# Side chains at the interface of a minibinder and a PPOX class oxidoreductase

The target was a PPOX class F420-dependent oxidoreductase from Sciscionella.

Target sequence: MTESVALPGELRELLATGPLVHLSTVNADGSPQVTVIWIGLDGEELVSGHMTRHRKVRNMERDPRVVLSFTAPRTPGVFLNEYASLRARARVEPSDRAWNLLDDLAKVYMGPDTEFPAPQGPGYIVRYSVERIGGVGPWVAH

Starting binder sequence: RKLDEKAFDGFDLDELAELLAIMFDDDDDDFDVLEKLLSGNDIEELRRVLVYFINKLYDDEEDER

Every structure and every effect on binding described here was computed, and none was measured in an experiment.

## The first helix and its flanking loops

There was reason to expect that the binder substitutions L3I, E18I and D25E together weakened binding. Binder D25 had hydrogen-bonded to target Q33 and the K56 backbone and formed a salt bridge with K56, whereas E25 made only a backbone hydrogen bond to target H54. Binder I18 lost target W38 and M110, I3 let go of target P117 to P119, and the pose shifted. No single substitution could be blamed, and the starting design remained the current lead.

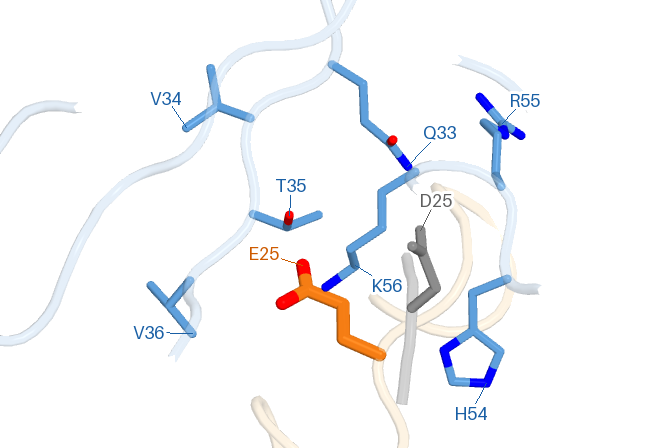
Binder D25E near target Q33, H54, R55 and K56, with the old side chain gray, the new one orange and target residues blue. In every panel, a dashed line is a polar contact in that particular model; the text goes by what most predictions agree on, which may be fewer bonds.

Under F8Y and F11W, the predicted affinity hardly moved. Both new rings in the binder's N-terminal loop still lay against target P117, and Y8 added a hydrogen bond to its backbone, while W11 kept target M110 but lost T114. Aromatic faces sit well on proline, which may explain the tolerance. The pair was not carried forward.

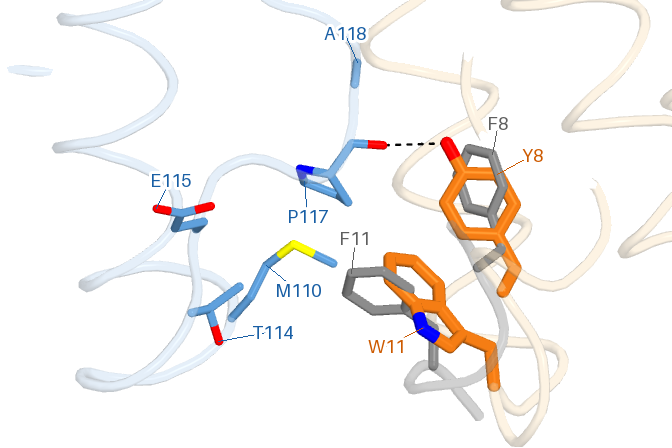
Binder F8Y and F11W beside target M110, T114 and P117.

L3Q, D25N and R65M yielded a binder predicted to grip the target less firmly than the current lead. Binder N25 only grazed target T35 and K56, Q3 only brushed target P117, and the pose moved. Binder position 65 had no stable contact before or after, so the likelier causes were the lost charge at 25 and the lost hydrophobic side chain at 3.

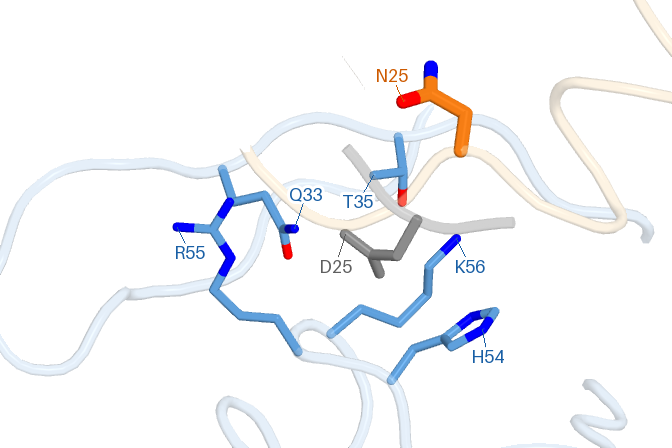
Binder D25N among target Q33, T35, H54, R55 and K56.

In the F11L, D26E and R65K mutant, modelled recognition of the target was far poorer. Binder F11 had spanned target M110, T114 and P117, but leucine reached only M110. Binder E26 preserved the salt bridge to target R55 and gave up the hydrogen bond to Q33, while K65 stayed unengaged. Either loss could have contributed.

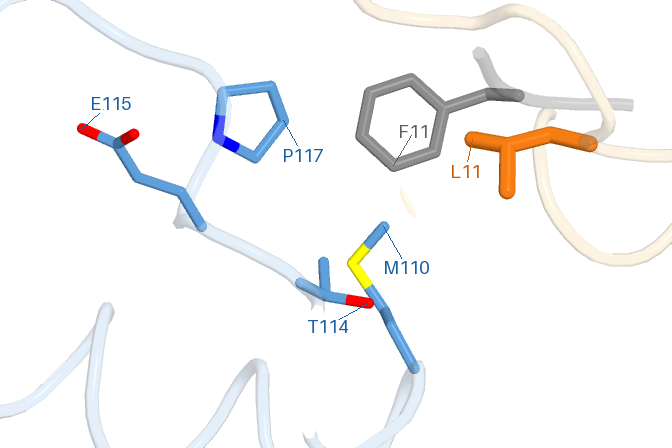
Binder F11L facing target M110, T114 and P117.

After L19W, D25W and R65A, the binder was expected to hold on far more loosely than the current lead. It could not be placed reliably, so there were no new contacts to read. Binder L19 had nestled among target W38, M110 and P117, and D25 had occupied a polar site. Tryptophan was plausibly too bulky for one or both.

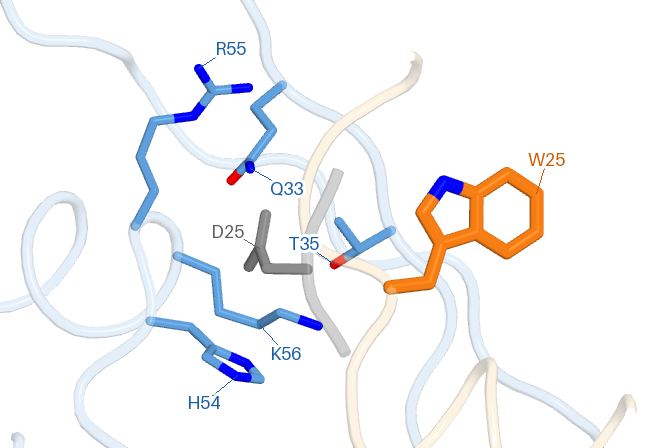
Binder D25W with target Q33, H54, R55 and K56.

F11M alone was expected to make binding weaker. Like leucine, methionine at binder position 11 retained target M110 but lost T114 and P117. This mutant isolated the position and suggested that hydrophobicity was not enough: a broad ring seemed necessary to reach from the target's methionine to its proline.

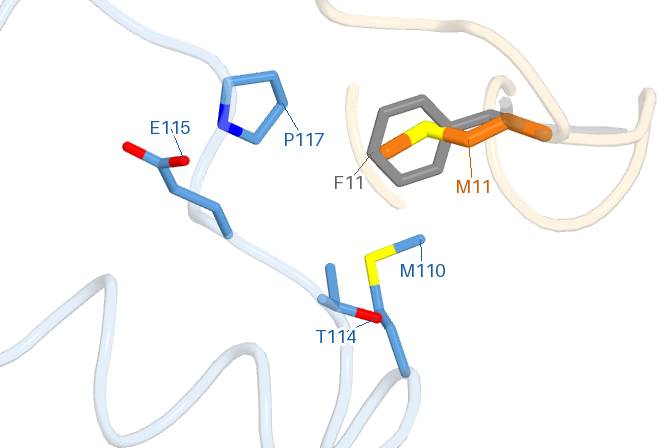
Binder F11M next to target M110, T114 and P117.

Under E18P, the computed affinity moved downward. Binder E18 had rested against target L20, W38 and M110 and hydrogen-bonded to W38, whereas proline touched L20 and V36 in a shifted pose. Its side chain cannot make that bond, and proline may also have distorted the binder's first helix.

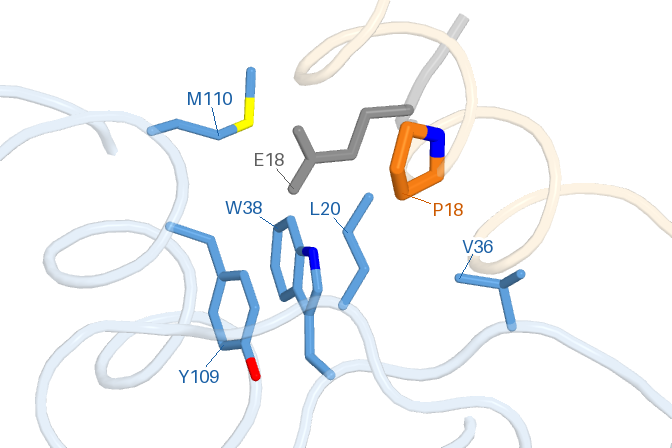
Binder E18P beside target L20, V36, W38 and M110.

D25T and D26L gave a binder predicted to grip far less firmly than the current lead. No dependable arrangement of the complex emerged. The binder's two aspartates had paired with target K56 and R55 respectively, and removing both charges probably left the loop poorly matched to this basic patch.

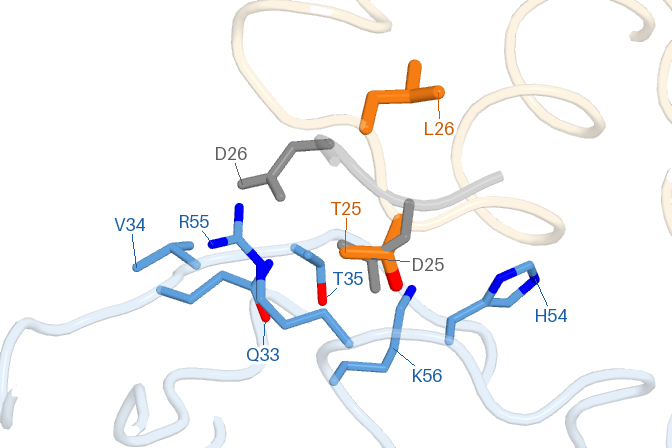
Binder D25T and D26L near target Q33, R55 and K56.

In the A7Q and L19K mutant, predicted recognition was far poorer, and the binder's placement became uncertain. Binder A7 had only skimmed target P117, so suspicion fell mainly on position 19. Lysine there would bring a charge among target W38, M110 and P117, none of which could neutralize it.

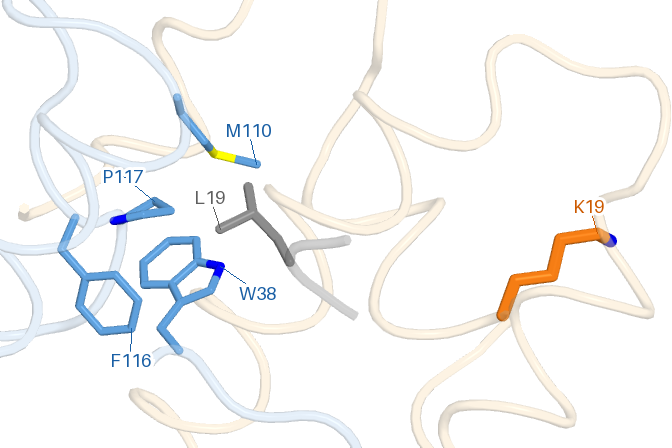
Binder L19K, laid onto the earlier design's pose, with target W38, M110, F116 and P117.

After R1N, E18I and M23Y, the modelled hold on the target was looser than the current lead's. Binder Y23 stayed against target F116 and added hydrogen bonds to the backbone of P117 and A118, while N1 remained peripheral. Binder I18 touched target L20 and W38 but lost M110 and the W38 hydrogen bond. That bond had also vanished in the earlier mutants at 18, making it a plausible cause, although the tyrosine's own effect was unresolved.

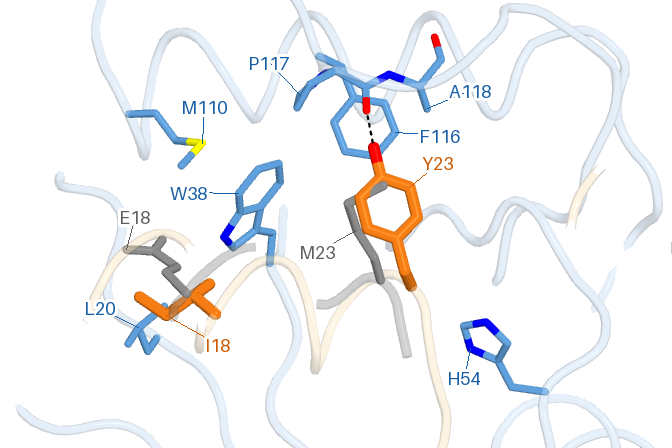
Binder M23Y and E18I with target L20, W38, F116, P117 and A118.

## The acidic loop and the neighbouring hydrophobic patch

There was reason to expect that D28S left binding neither stronger nor weaker. Binder D28 had made only glancing contact with target H54, and serine made no lasting contact. Curiously, binder D25 traded its bonds to target Q33 and K56 for a hydrogen bond to the R55 backbone, suggesting some freedom in its exact partners. The substitution was not kept.

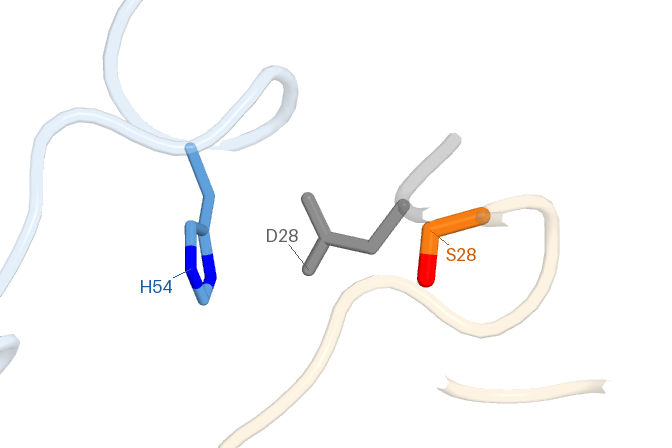
Binder D28S near target H54.

Under R1N, A21H and D26P, the predicted affinity rose, and this mutant became the current lead. Binder P26 gave up the aspartate's bonds to target Q33 and R55 and settled against T35, while binder D27 took over hydrogen bonding to Q33. Binder N1 and H21 touched the target only lightly. Proline may have steadied the loop in a useful shape, but the gain could not be assigned to any one substitution.

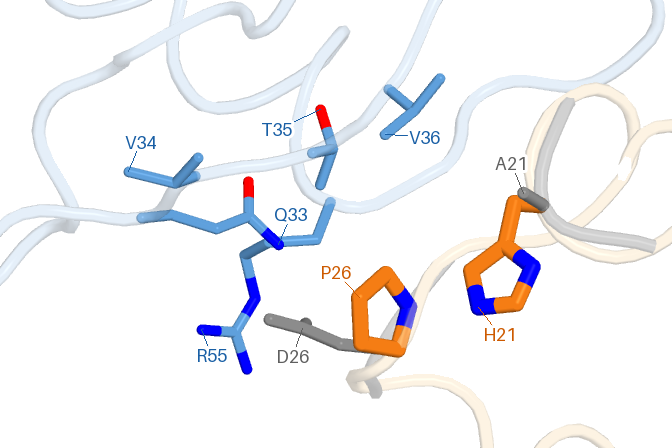
Binder D26P and A21H alongside target Q33, T35, V36 and R55.

F11Y, L19R and I22V produced a binder expected to grip far less firmly than the new lead, and its position on the target could not be trusted. Arginine at binder position 19, like lysine, would put a charge on a hydrophobic surface. Valine also shortened the side chain that had covered target V36, I37 and W38, and the tyrosine's share of the loss was unknown.

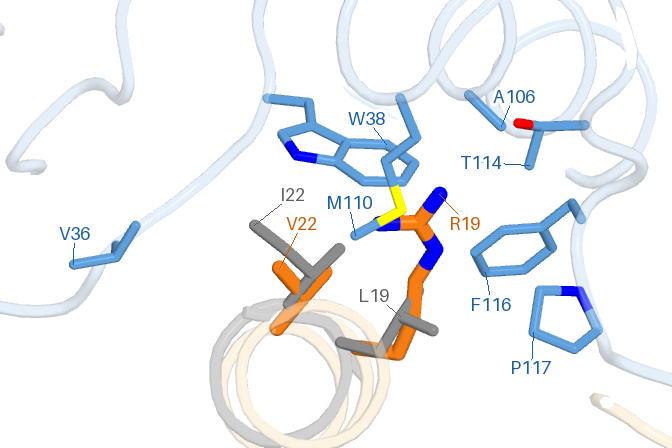
Binder L19R and I22V, laid onto the earlier design's pose, with target V36, W38, M110 and P117.

In the F11S and M23T mutant, computed recognition was far poorer, again without a reliable model of the complex. Binder F11 and M23 had both leaned on target P117, with M23 also covering F116. Two smaller, polar side chains presumably left much of that surface bare.

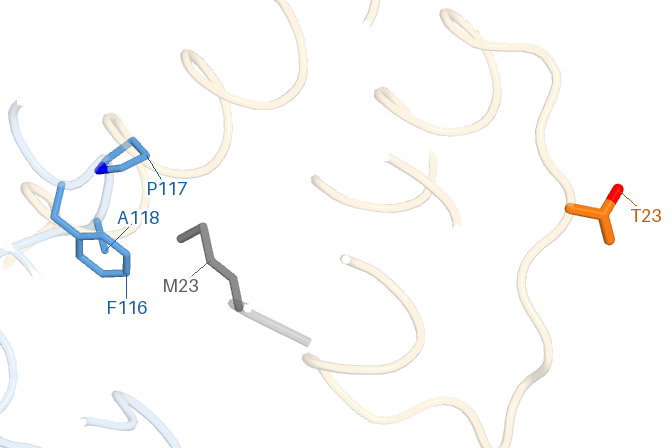
Binder M23T, laid onto the earlier design's pose, with target F116, P117 and A118.

## The third helix and the loop contacts

After E15Q and L57E, the binder was predicted to hold on more tightly than the current lead, and both substitutions were carried forward. In the binder's third helix, L57 had scarcely reached target T52, whereas glutamate lay against it and hydrogen-bonded to T52 and H54. Binder Q15 simply preserved the contact with target M110. A polar partner for this polar edge was the likelier explanation, though neither substitution was tried alone.

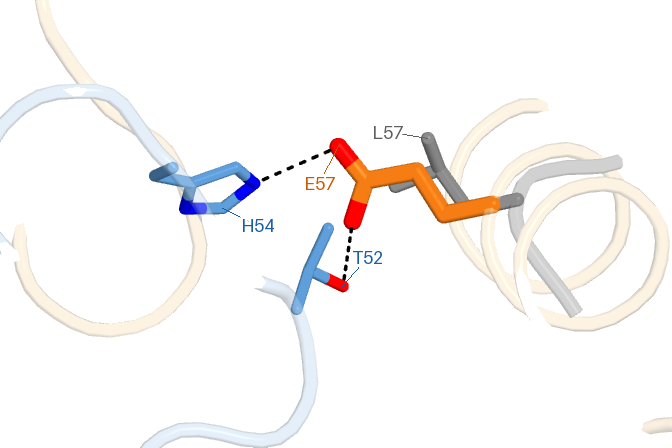
Binder L57E beside target T52 and H54.

D27E by itself was expected to strengthen binding, and this mutant became the current lead. Binder E27 remained against target R55 but lost the aspartate's hydrogen bond to Q33, with nothing gained elsewhere. The contacts did not explain the improvement.

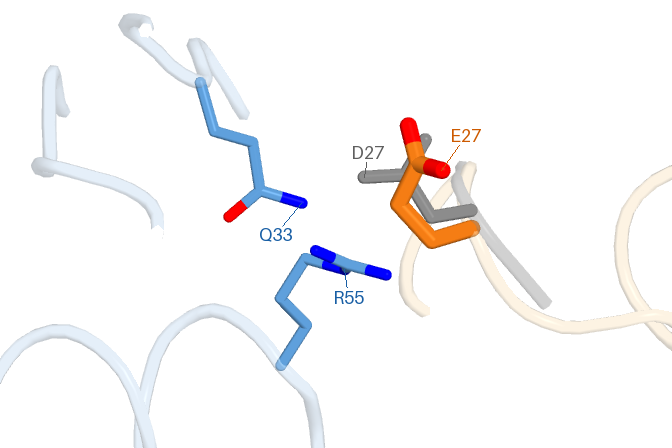
Binder D27E with target Q33 and R55.

Under D25E, this time alone, the computed affinity fell steeply. Binder E25 still hydrogen-bonded to target Q33 and the K56 backbone, and even added contacts with T35 and the R55 backbone. However, binder P26 came away from target T35, and binder E27 from target R55. The extra methylene seemed to be accommodated at the expense of the rest of the loop, so preserving the charge was not sufficient.

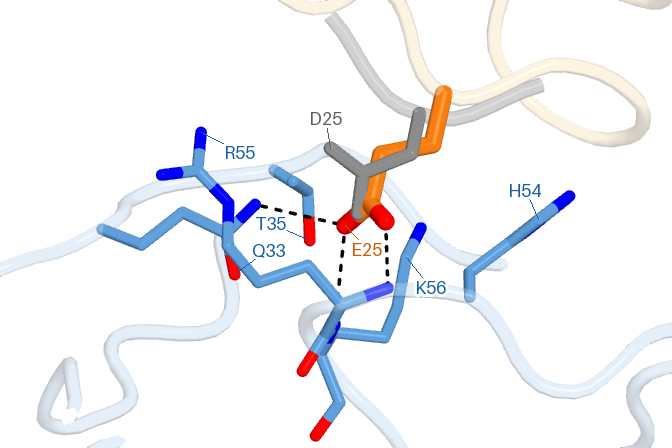
Binder D25E among target Q33, T35, H54, R55 and K56.

F11S, M23L and E61P yielded a binder predicted to grip far less firmly than the current lead. Binder S11 had no stable contact, and L23 kept target F116 but lost P117. Binder P61 gave up only faint contacts, though it may have disturbed the third helix. Binder Q15 and E18 also lost target M110, suggesting that the hydrophobic patch had loosened more widely.

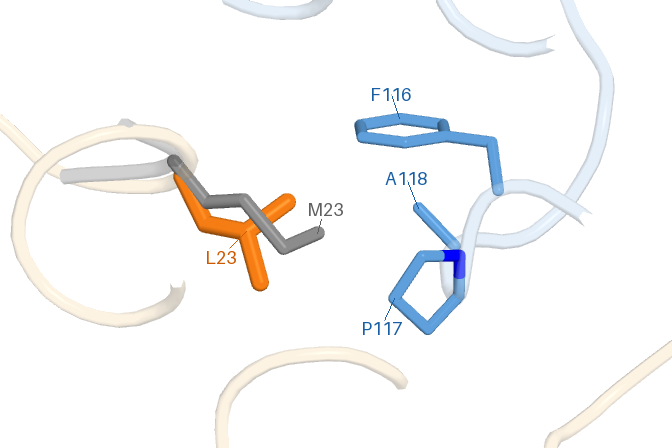
Binder M23L next to target F116, P117 and A118.

## The interface as a whole

The best design overall was the lead established by D27E, carrying R1N, E15Q, A21H, D26P, D27E and L57E. It was predicted to bind far better than the starting design, and its interface was modelled with confidence.

Final binder sequence: NKLDEKAFDGFDLDQLAELLHIMFDPEDDDFDVLEKLLSGNDIEELRRVLVYFINKEYDDEEDER

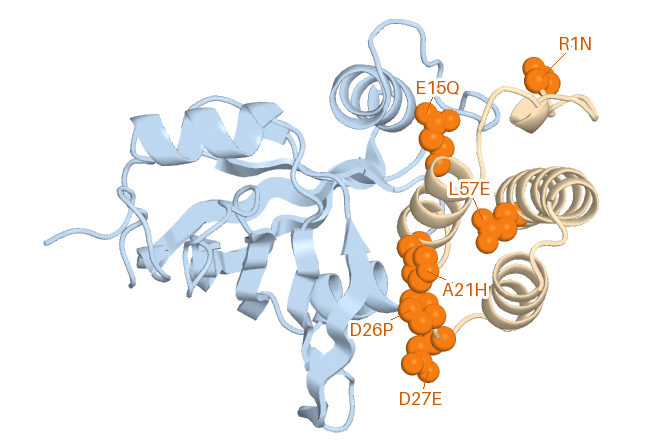
The whole final complex, with the target pale blue, the binder pale orange and side chains that differ from the start as orange spheres.

The predictions favored a hydrophobic cover over target V36 to W38, M110 and F116 to P119, supplied by binder L3, F8, F11, L19, I22 and M23. The evidence was clearest for an aromatic ring at 11, where methionine fell short and tryptophan was tolerated alongside F8Y. Support for medium-sized nonpolar side chains at 3, 19, 22 and 23 came only from combined substitutions. At binder position 18, glutamate hydrogen-bonded to target W38 was preferred.

On the polar side, the predictions favored a short acidic side chain, aspartate, at binder position 25, facing target Q33 and H54 to K56. The neighbouring positions were more adaptable: glutamate was favored at 27, and proline at 26 belonged to a favored combination. So did glutamate at 57, which offered hydrogen bonds to target T52 and H54.

The changes to avoid, by these predictions, were lengthening binder D25, removing the ring at 11 and putting proline at 18. With less certainty, since other substitutions came along, the same held for neutralizing D25, shrinking M23, and placing a positive charge or a bulky ring at 19.